Our target is the 50S ribosomal protein L7/L12 from Marispirochaeta, possibly just one domain of it, and our binder is an antibody Fv.

The target sequence: MARAKSYYFIIDRLTPEKALLLKRGLLELSAVTDVKVDTRTSLAEVKATRKIEEDVKTACSLAGLELRTRIDRKDF

The starting design: VH: EVQLVESGGGLVQPGGSLRLSCAASGFTSRISFMHWVRQAPGKGLEWVSAINGIIDATYYADSVKGRFTISRDNSKNTLYLQMNSLRAEDTAVYYCAREIFFEGSFPLGIDVWGQGTLVTVSS VL: DIQMTQSPSSLSASVGDRVTITCQASQDISKKLNWYQQKPGKAPKLLIYDADTLHTGVPSRFSGSGSGTDFTFTISSLQPEDIATYYCQQSYIASVTFGQGTKVEIK

The two are predicted to dock like this:
């Protein structure tokens, strides 16, 4: 059983309202255990037990947001 | 073992220009805000400018808008502050600082500071 | 912009005393409030982020609390090495701002 890992994303046009919608949408996924979204930095941290980039892209679209890119750990 | 080293401070006349540099070393991540924060002699901390290291969005205090420009060169791992139309009230120690949100978590605090470089604006 | 007002501007206390500093924001900033220590001639040092979370390596005598507009920083038992100026700082919006600082001295 895979342990949850943090995945990082840059998301354009975040507002507090859209960030809340994104967070709620992602937390409905069984693979997602935690979500932190920061409008100031345009950064989202998604803690999940599997790769979830496509799910994040979908959740962004539903919230009226655009996923710009995934951030790899080497970029930290 | 991240280090930030400011340079380019000095004495300049009112109306003059100066460019500050901040060399980063030991740093392997670019996921941060980079800040300039100044402190006039005997006074408190005053935020000046910031740049989001990923998307290059820039932000300025009202007191410096239109006169100062923050920028960076990722190939040199260097942050800059171009200061134009300098005034006596711009006299301060200028700190370069990194606000990082990684260390296995998502913290939003300025945790790495340079030693500062002094800018004196005087006739 | 969001203004941050600290109280008091300065204080003197004895070693072992409990010291409390307050910070008020001009609008609701949730828990996006940090605390810094600055000793003379040195760059500031981060102590607390997100109102109440100790930064790594910071002694447990330091603590913070609050949410919204009213925040408190506490030193439970003042030590000689805690002589410094303390600043609050909001990180709620990109145009961050510092409080004016509180100078802490030992009697």

Nothing here is measured in a lab: every structure and every outcome comes from computation. H: and L: mark the binder's heavy and light chains, each numbered sequentially, and residues without a prefix belong to the target.

The Fv sits across the target's strands and a loop containing R40 and T41. R40 forms a salt bridge with H:E99 and a hydrogen bond with the backbone of L:S91, while H:N52 bonds to the backbone of T41. H:F33 lies against both loop residues, and H:F101 and H:F106 cover L43. Further along, H:I54 meets I10, H:I55 meets R68, and H:R30 pairs with D75. This is our initial template, the best design so far, from which variants are made.

## Variant 1: two heavy-chain loops

With H:I31L+H:E103P, the binder plausibly binds about as well as before, by prediction. In CDR-H1, leucine keeps isoleucine's contacts with D75 and F76 but loses I71. In CDR-H3, proline reaches R73 and F76, where glutamate had no steady partner. The changes may offset each other, and the template stays.

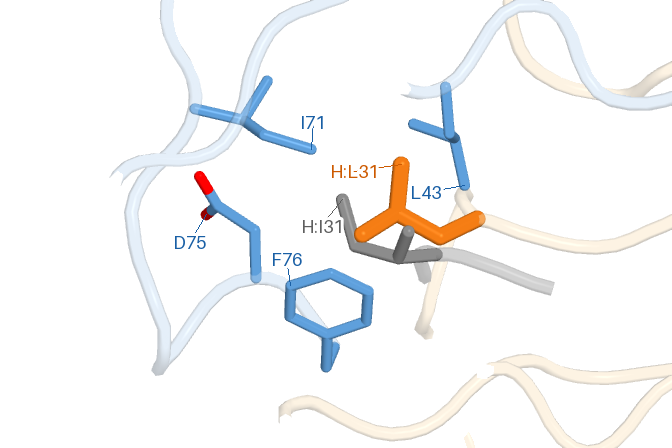
H:I31L near I71, D75 and F76, with the old side chain gray, the new one orange and target residues blue. Here and below, any dashes link polar atoms that lie close in one sampled model; the discussion ignores those that don't recur across predictions.

## Variant 2: polar partners

Here is the call for H:N52S+H:E99Q: predicted binding is down. The variant cannot be placed reliably, so we reason from the template. Glutamine lacks the charge that paired with R40, and serine may be too short to reach T41's backbone. We keep neither.

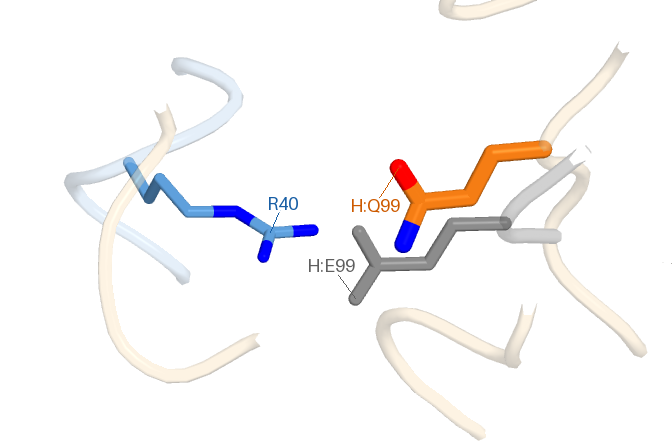
H:E99Q beside R40.

## Variant 3: a hydroxyl and an arginine

With H:F102Y+L:K32R, predicted affinity stays roughly where it was. Arginine in CDR-L1 turns a faint contact with D38 into a salt bridge and bonds to V37's backbone. Tyrosine loses phenylalanine's slight touch on F76. The new bonds bring no net benefit, and the template is unchanged.

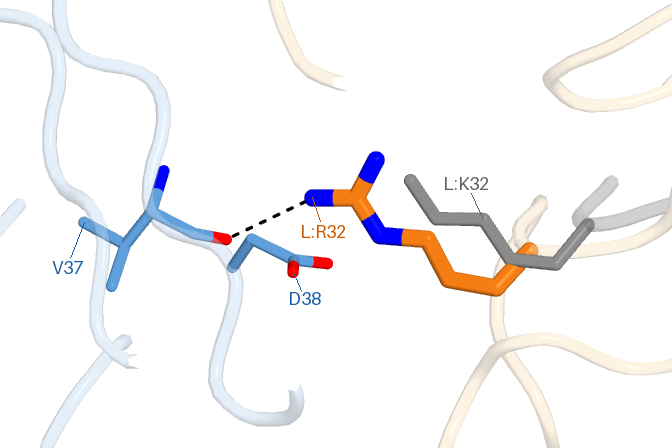
L:K32R with V37 and D38.

## Variant 4: moving a charge

H:R30S+H:I54R is expected to bind worse, and we leave it. Its pose is uncertain, but serine cannot make the salt bridge to D75, and arginine puts a charge where isoleucine met the nonpolar I10. Either could be costly.

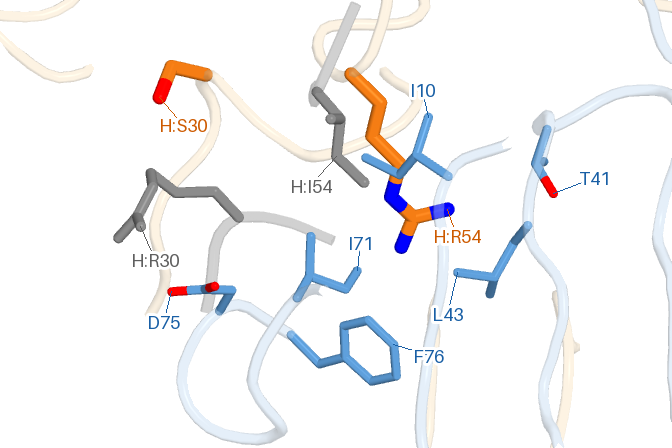
H:I54R and H:R30S in the region of I10, I71 and D75.

## Variant 5: two nonpolar side chains

The computed call for H:I55A+H:F106Q is that binding drops. No dependable pose emerges. In the template, H:I55 leans on R68, and the H:F106 ring spans K36, D38 and L43. Alanine and glutamine presumably supply too little nonpolar surface, so the template stands.

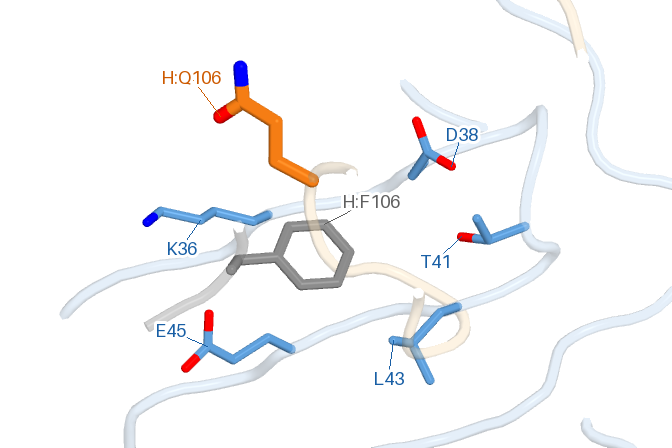
H:F106Q near K36, D38 and L43, with the variant laid onto the template's pose.

## Variant 6: around R40

With H:E99D+L:V96L, modelled affinity holds about steady. The shorter aspartate still forms the salt bridge to R40, and leucine in CDR-L3 presses against that arginine, which valine only grazed. Either acid seems workable, but we carry neither mutation forward.

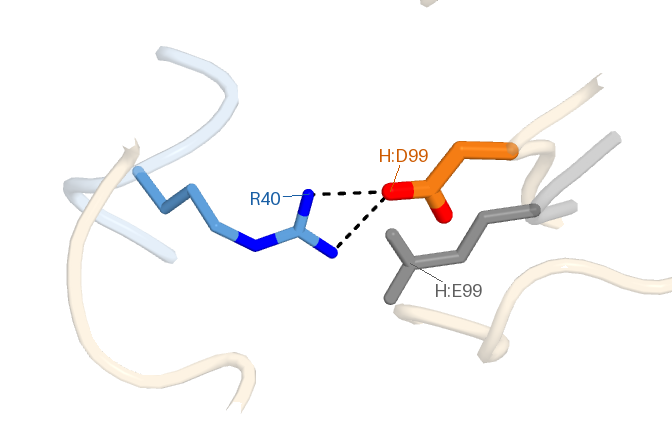
H:E99D beside R40.

## Variant 7: lysine and glycine

H:S29K+H:I55G is predicted to bind less well, with no trustworthy pose, and is dropped. H:S29 had no steady partner, while glycine removes the side chain that met R68. Both variants that shrink H:I55 fare worse, suggesting its bulk matters, though each has another mutation.

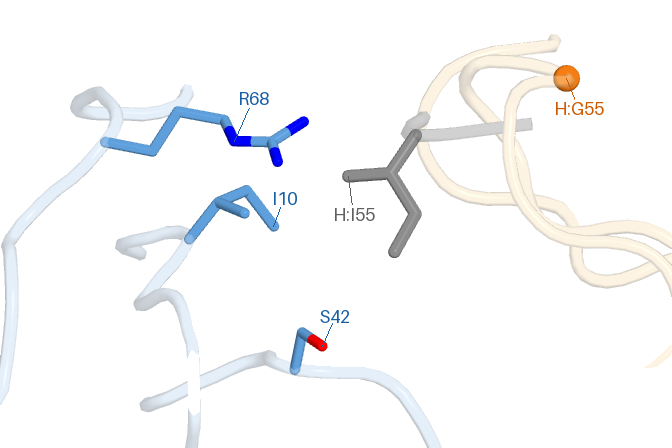
H:I55G near I10 and R68, with the variant laid onto the template's pose.

## Variant 8: neighbors in CDR-L3

For L:Y92R+L:I93F, the prediction is flat. Both positions only brush R40, before and after, although nearby L:V96 settles against it. So little changes at the interface that the result seems reasonable, and we keep the template.

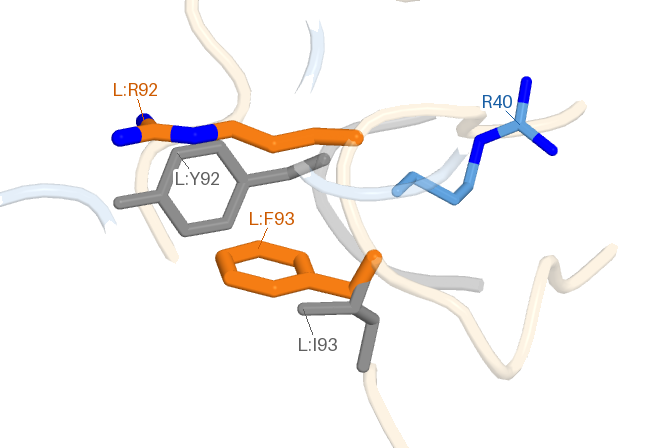
L:Y92R and L:I93F near R40.

## Variant 9: proline and tryptophan

With H:E103P+L:A94W, predicted affinity rises sharply. Alanine hardly reached R40, whereas tryptophan lies against it and hydrogen-bonds to its backbone. An indole suits this spot, offering both a broad face and a bond donor. Position H:103 has no steady contact in either form, though proline may stiffen the loop.

Elsewhere, H:S105 meets K36 and H:L108 meets R40, while H:N52 loses its bond to T41. Neither mutation is tested alone, so the credit goes to the pair, which becomes the template.

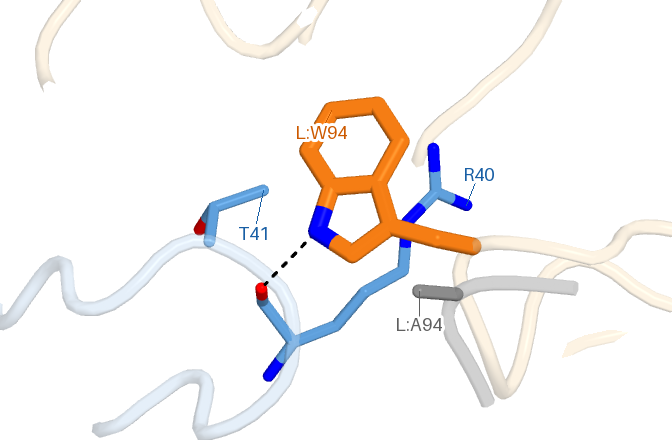
L:A94W with R40 and T41.

## Variant 10: two phenylalanines

With H:F33Y+H:F101L, the binder is expected to bind better. Tyrosine keeps the ring against T41 and adds a hydrogen bond to its backbone, perhaps replacing the one H:N52 lost. Leucine still covers T41 and L43 but gives up F76.

H:I31, H:I55 and H:P103 gain contacts with I71, I10 and Y8 respectively, while those of H:S105 and H:L108 disappear. Both mutations join the template.

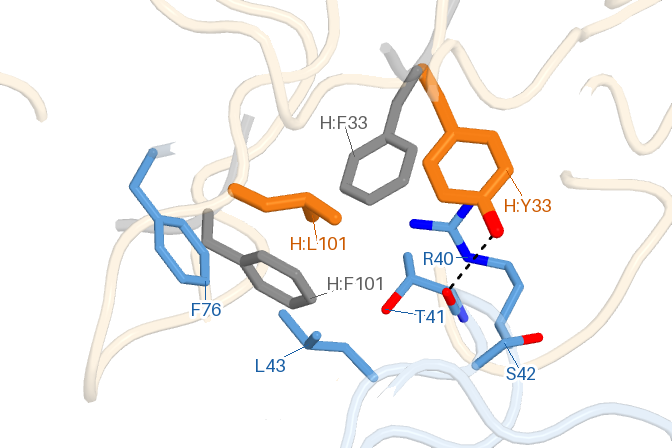
H:F101L and H:F33Y around T41, L43 and F76, with the old binder laid onto the new pose.

## Variant 11: exchanging rings

Here is the call for H:Y59N+H:P103F: predicted binding is far down, and the pose is unresolved. H:Y59 only skimmed S42, but H:P103 sat against Y8 and F76. Phenylalanine might crowd that spot or alter the loop's shape. We discard the pair.

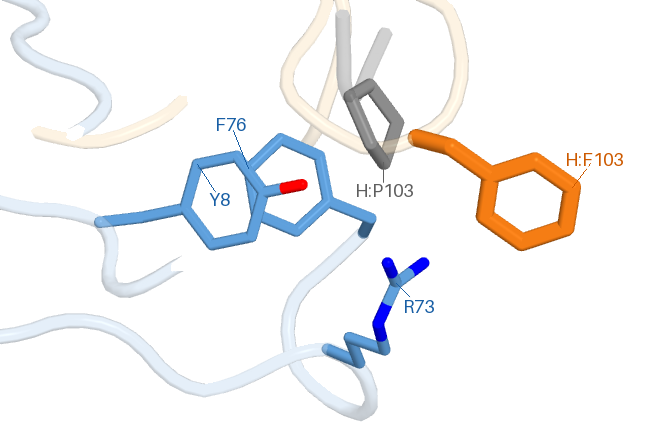
H:P103F near Y8, R73 and F76.

## Variant 12: CDR-H2 and CDR-L3

With H:N52L+L:I93K, modelled affinity rises. Leucine grazes I10 and T41 just as asparagine did, and lysine, like isoleucine, scarcely meets R40, so their own contacts don't explain the gain. Elsewhere, the H:G104 backbone now bonds to Y8, and H:I54 leaves I10. This is our new template.

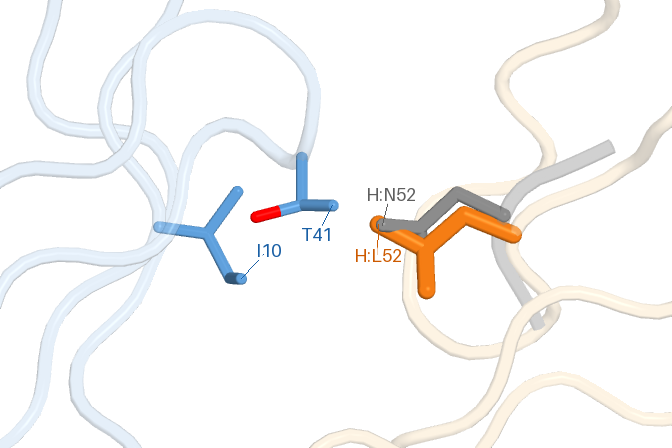
H:N52L near I10 and T41.

## Variant 13: leucine and glutamine

H:I31L+L:Y92Q is predicted to bind much worse and is set aside without a reliable pose. H:I31 contacted I71, D75 and F76, while L:Y92 lightly touched P16, T39 and R40. H:I31L was tolerated in variant 1, which casts suspicion on the glutamine, although the template has changed since.

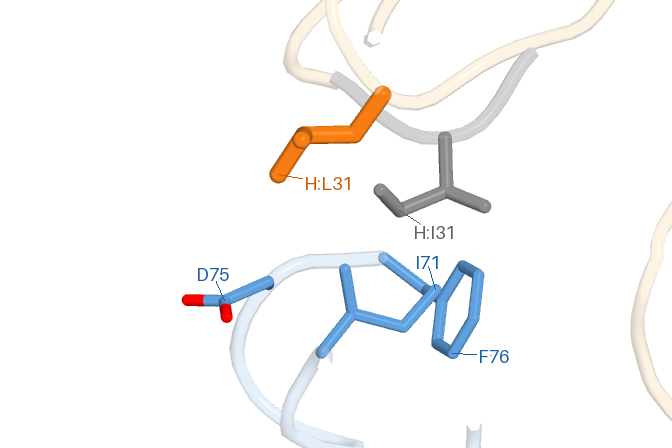
H:I31L near I71, D75 and F76.

## Variant 14: one larger, one smaller

For H:L52F+H:L101G, computed binding is down steeply. Phenylalanine makes firmer contact with I10, but glycine cannot cover T41 and L43 as leucine did. The H:G104 bond to Y8 and the H:P107 contact with T41 also vanish, suggesting that CDR-H3 has lost support. The template stays.

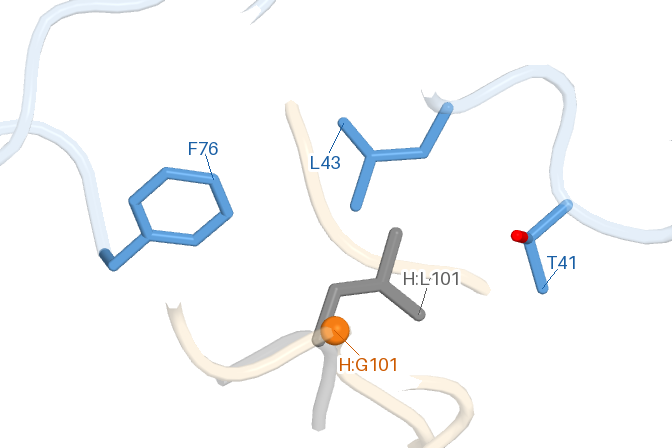
H:L101G with T41, L43 and F76.

## Variant 15: CDR-H1 and CDR-L3

With H:S29G+L:Y92Q, predicted affinity falls a long way. Glycine gives up the contact serine now makes with F76, and glutamine loses tyrosine's light touch on P16. H:I55 gains a backbone bond to R68, but H:P103 leaves F76 and H:G104 loses its bond to Y8. We reject this second variant carrying L:Y92Q as well.

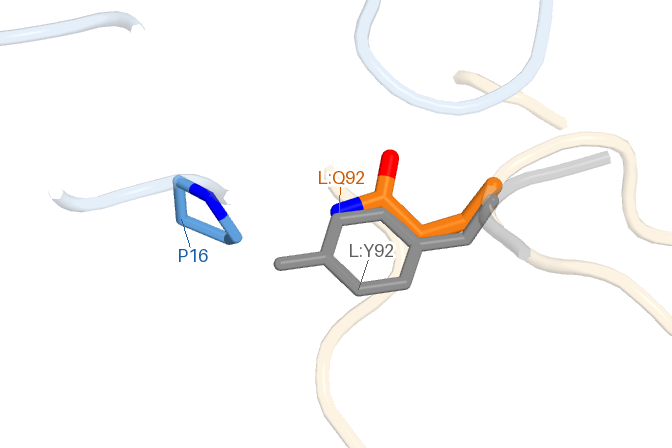
L:Y92Q near P16.

## Variant 16: an amide and an indole

H:L52Q+L:Y92W plausibly binds worse, according to the prediction, so the template remains. Tryptophan rests more firmly on P16, though the faint contacts with T39 and R40 go. Glutamine grazes I10 but no longer T41, and H:I54 gains I71. These contacts offer no clear explanation.

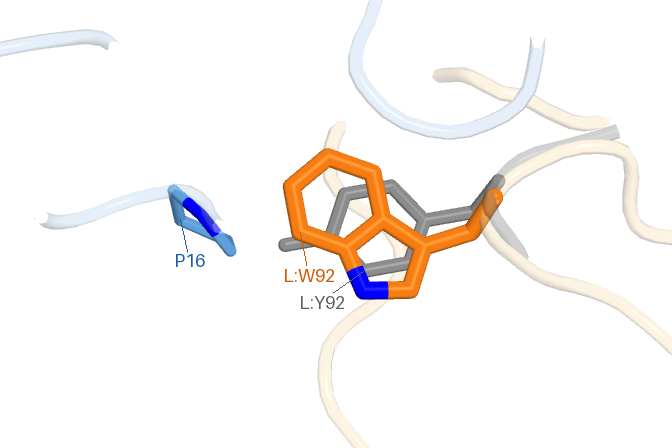
L:Y92W near P16.

## Variant 17: tyrosine and arginine

The call for H:L101Y+L:Y92R is a large drop in predicted binding, and we keep neither. Tyrosine stays on L43 but trades nonpolar contact with T41 for a hydrogen bond. Arginine loses P16 and T39 and only brushes R40, where like charges may repel. Yet L:Y92R was tolerated in variant 8, so any such cost would depend on context.

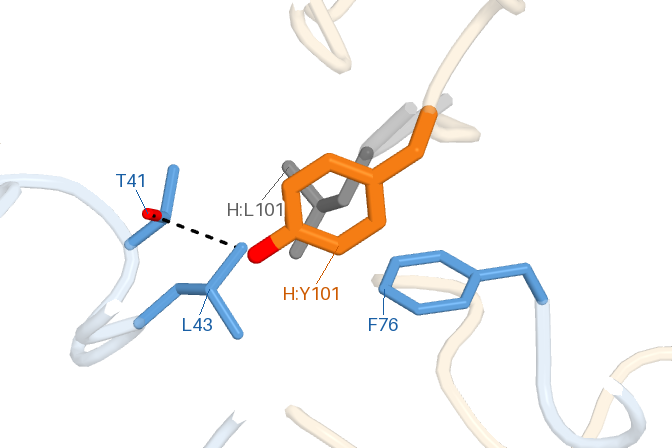
H:L101Y with T41, L43 and F76.

## What this target wants

The best design is variant 12, carrying H:F33Y+H:N52L+H:F101L+H:E103P+L:I93K+L:A94W. It is predicted to bind far better than the start, with a confidently modelled interface.

Its sequence: VH: EVQLVESGGGLVQPGGSLRLSCAASGFTSRISYMHWVRQAPGKGLEWVSAILGIIDATYYADSVKGRFTISRDNSKNTLYLQMNSLRAEDTAVYYCAREILFPGSFPLGIDVWGQGTLVTVSS VL: DIQMTQSPSSLSASVGDRVTITCQASQDISKKLNWYQQKPGKAPKLLIYDADTLHTGVPSRFSGSGSGTDFTFTISSLQPEDIATYYCQQSYKWSVTFGQGTKVEIK

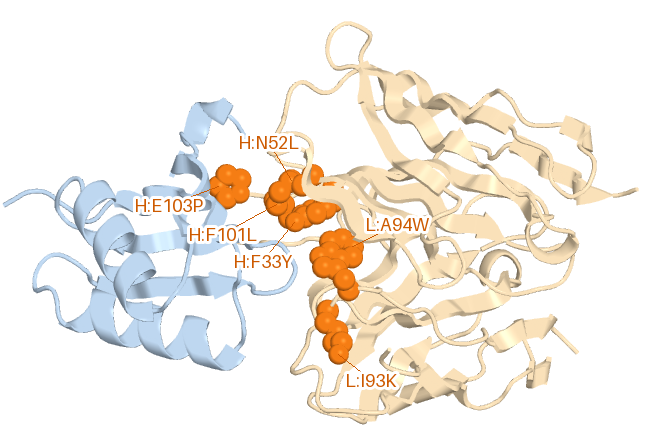
The final complex, with the target pale blue, the binder pale orange and side chains that differ from the start as orange spheres.

Remembering that every mutation came with a partner, the predictions favor surrounding R40 and T41. R40 takes an acid at H:99, tryptophan at L:94, nonpolar contact from L:V96 and a backbone bond from L:S91. T41 takes tyrosine at H:33, which offers both a ring and a hydrogen bond.

On the strands, they favor leucine at H:101 and phenylalanine at H:106 over L43, with H:P103 and H:G104 beside Y8. Around the edges, they favor H:R30 and L:K32 opposite D75 and D38, isoleucine at H:31 against I71 and F76, and a bulky nonpolar residue at H:55 against R68.

They weigh against removing the charges at H:30 or H:99, shrinking H:55, and putting glycine or tyrosine at H:101. Keep L:Y92 too: its contacts look slight, yet every variant that replaces it in the best design is predicted to bind worse.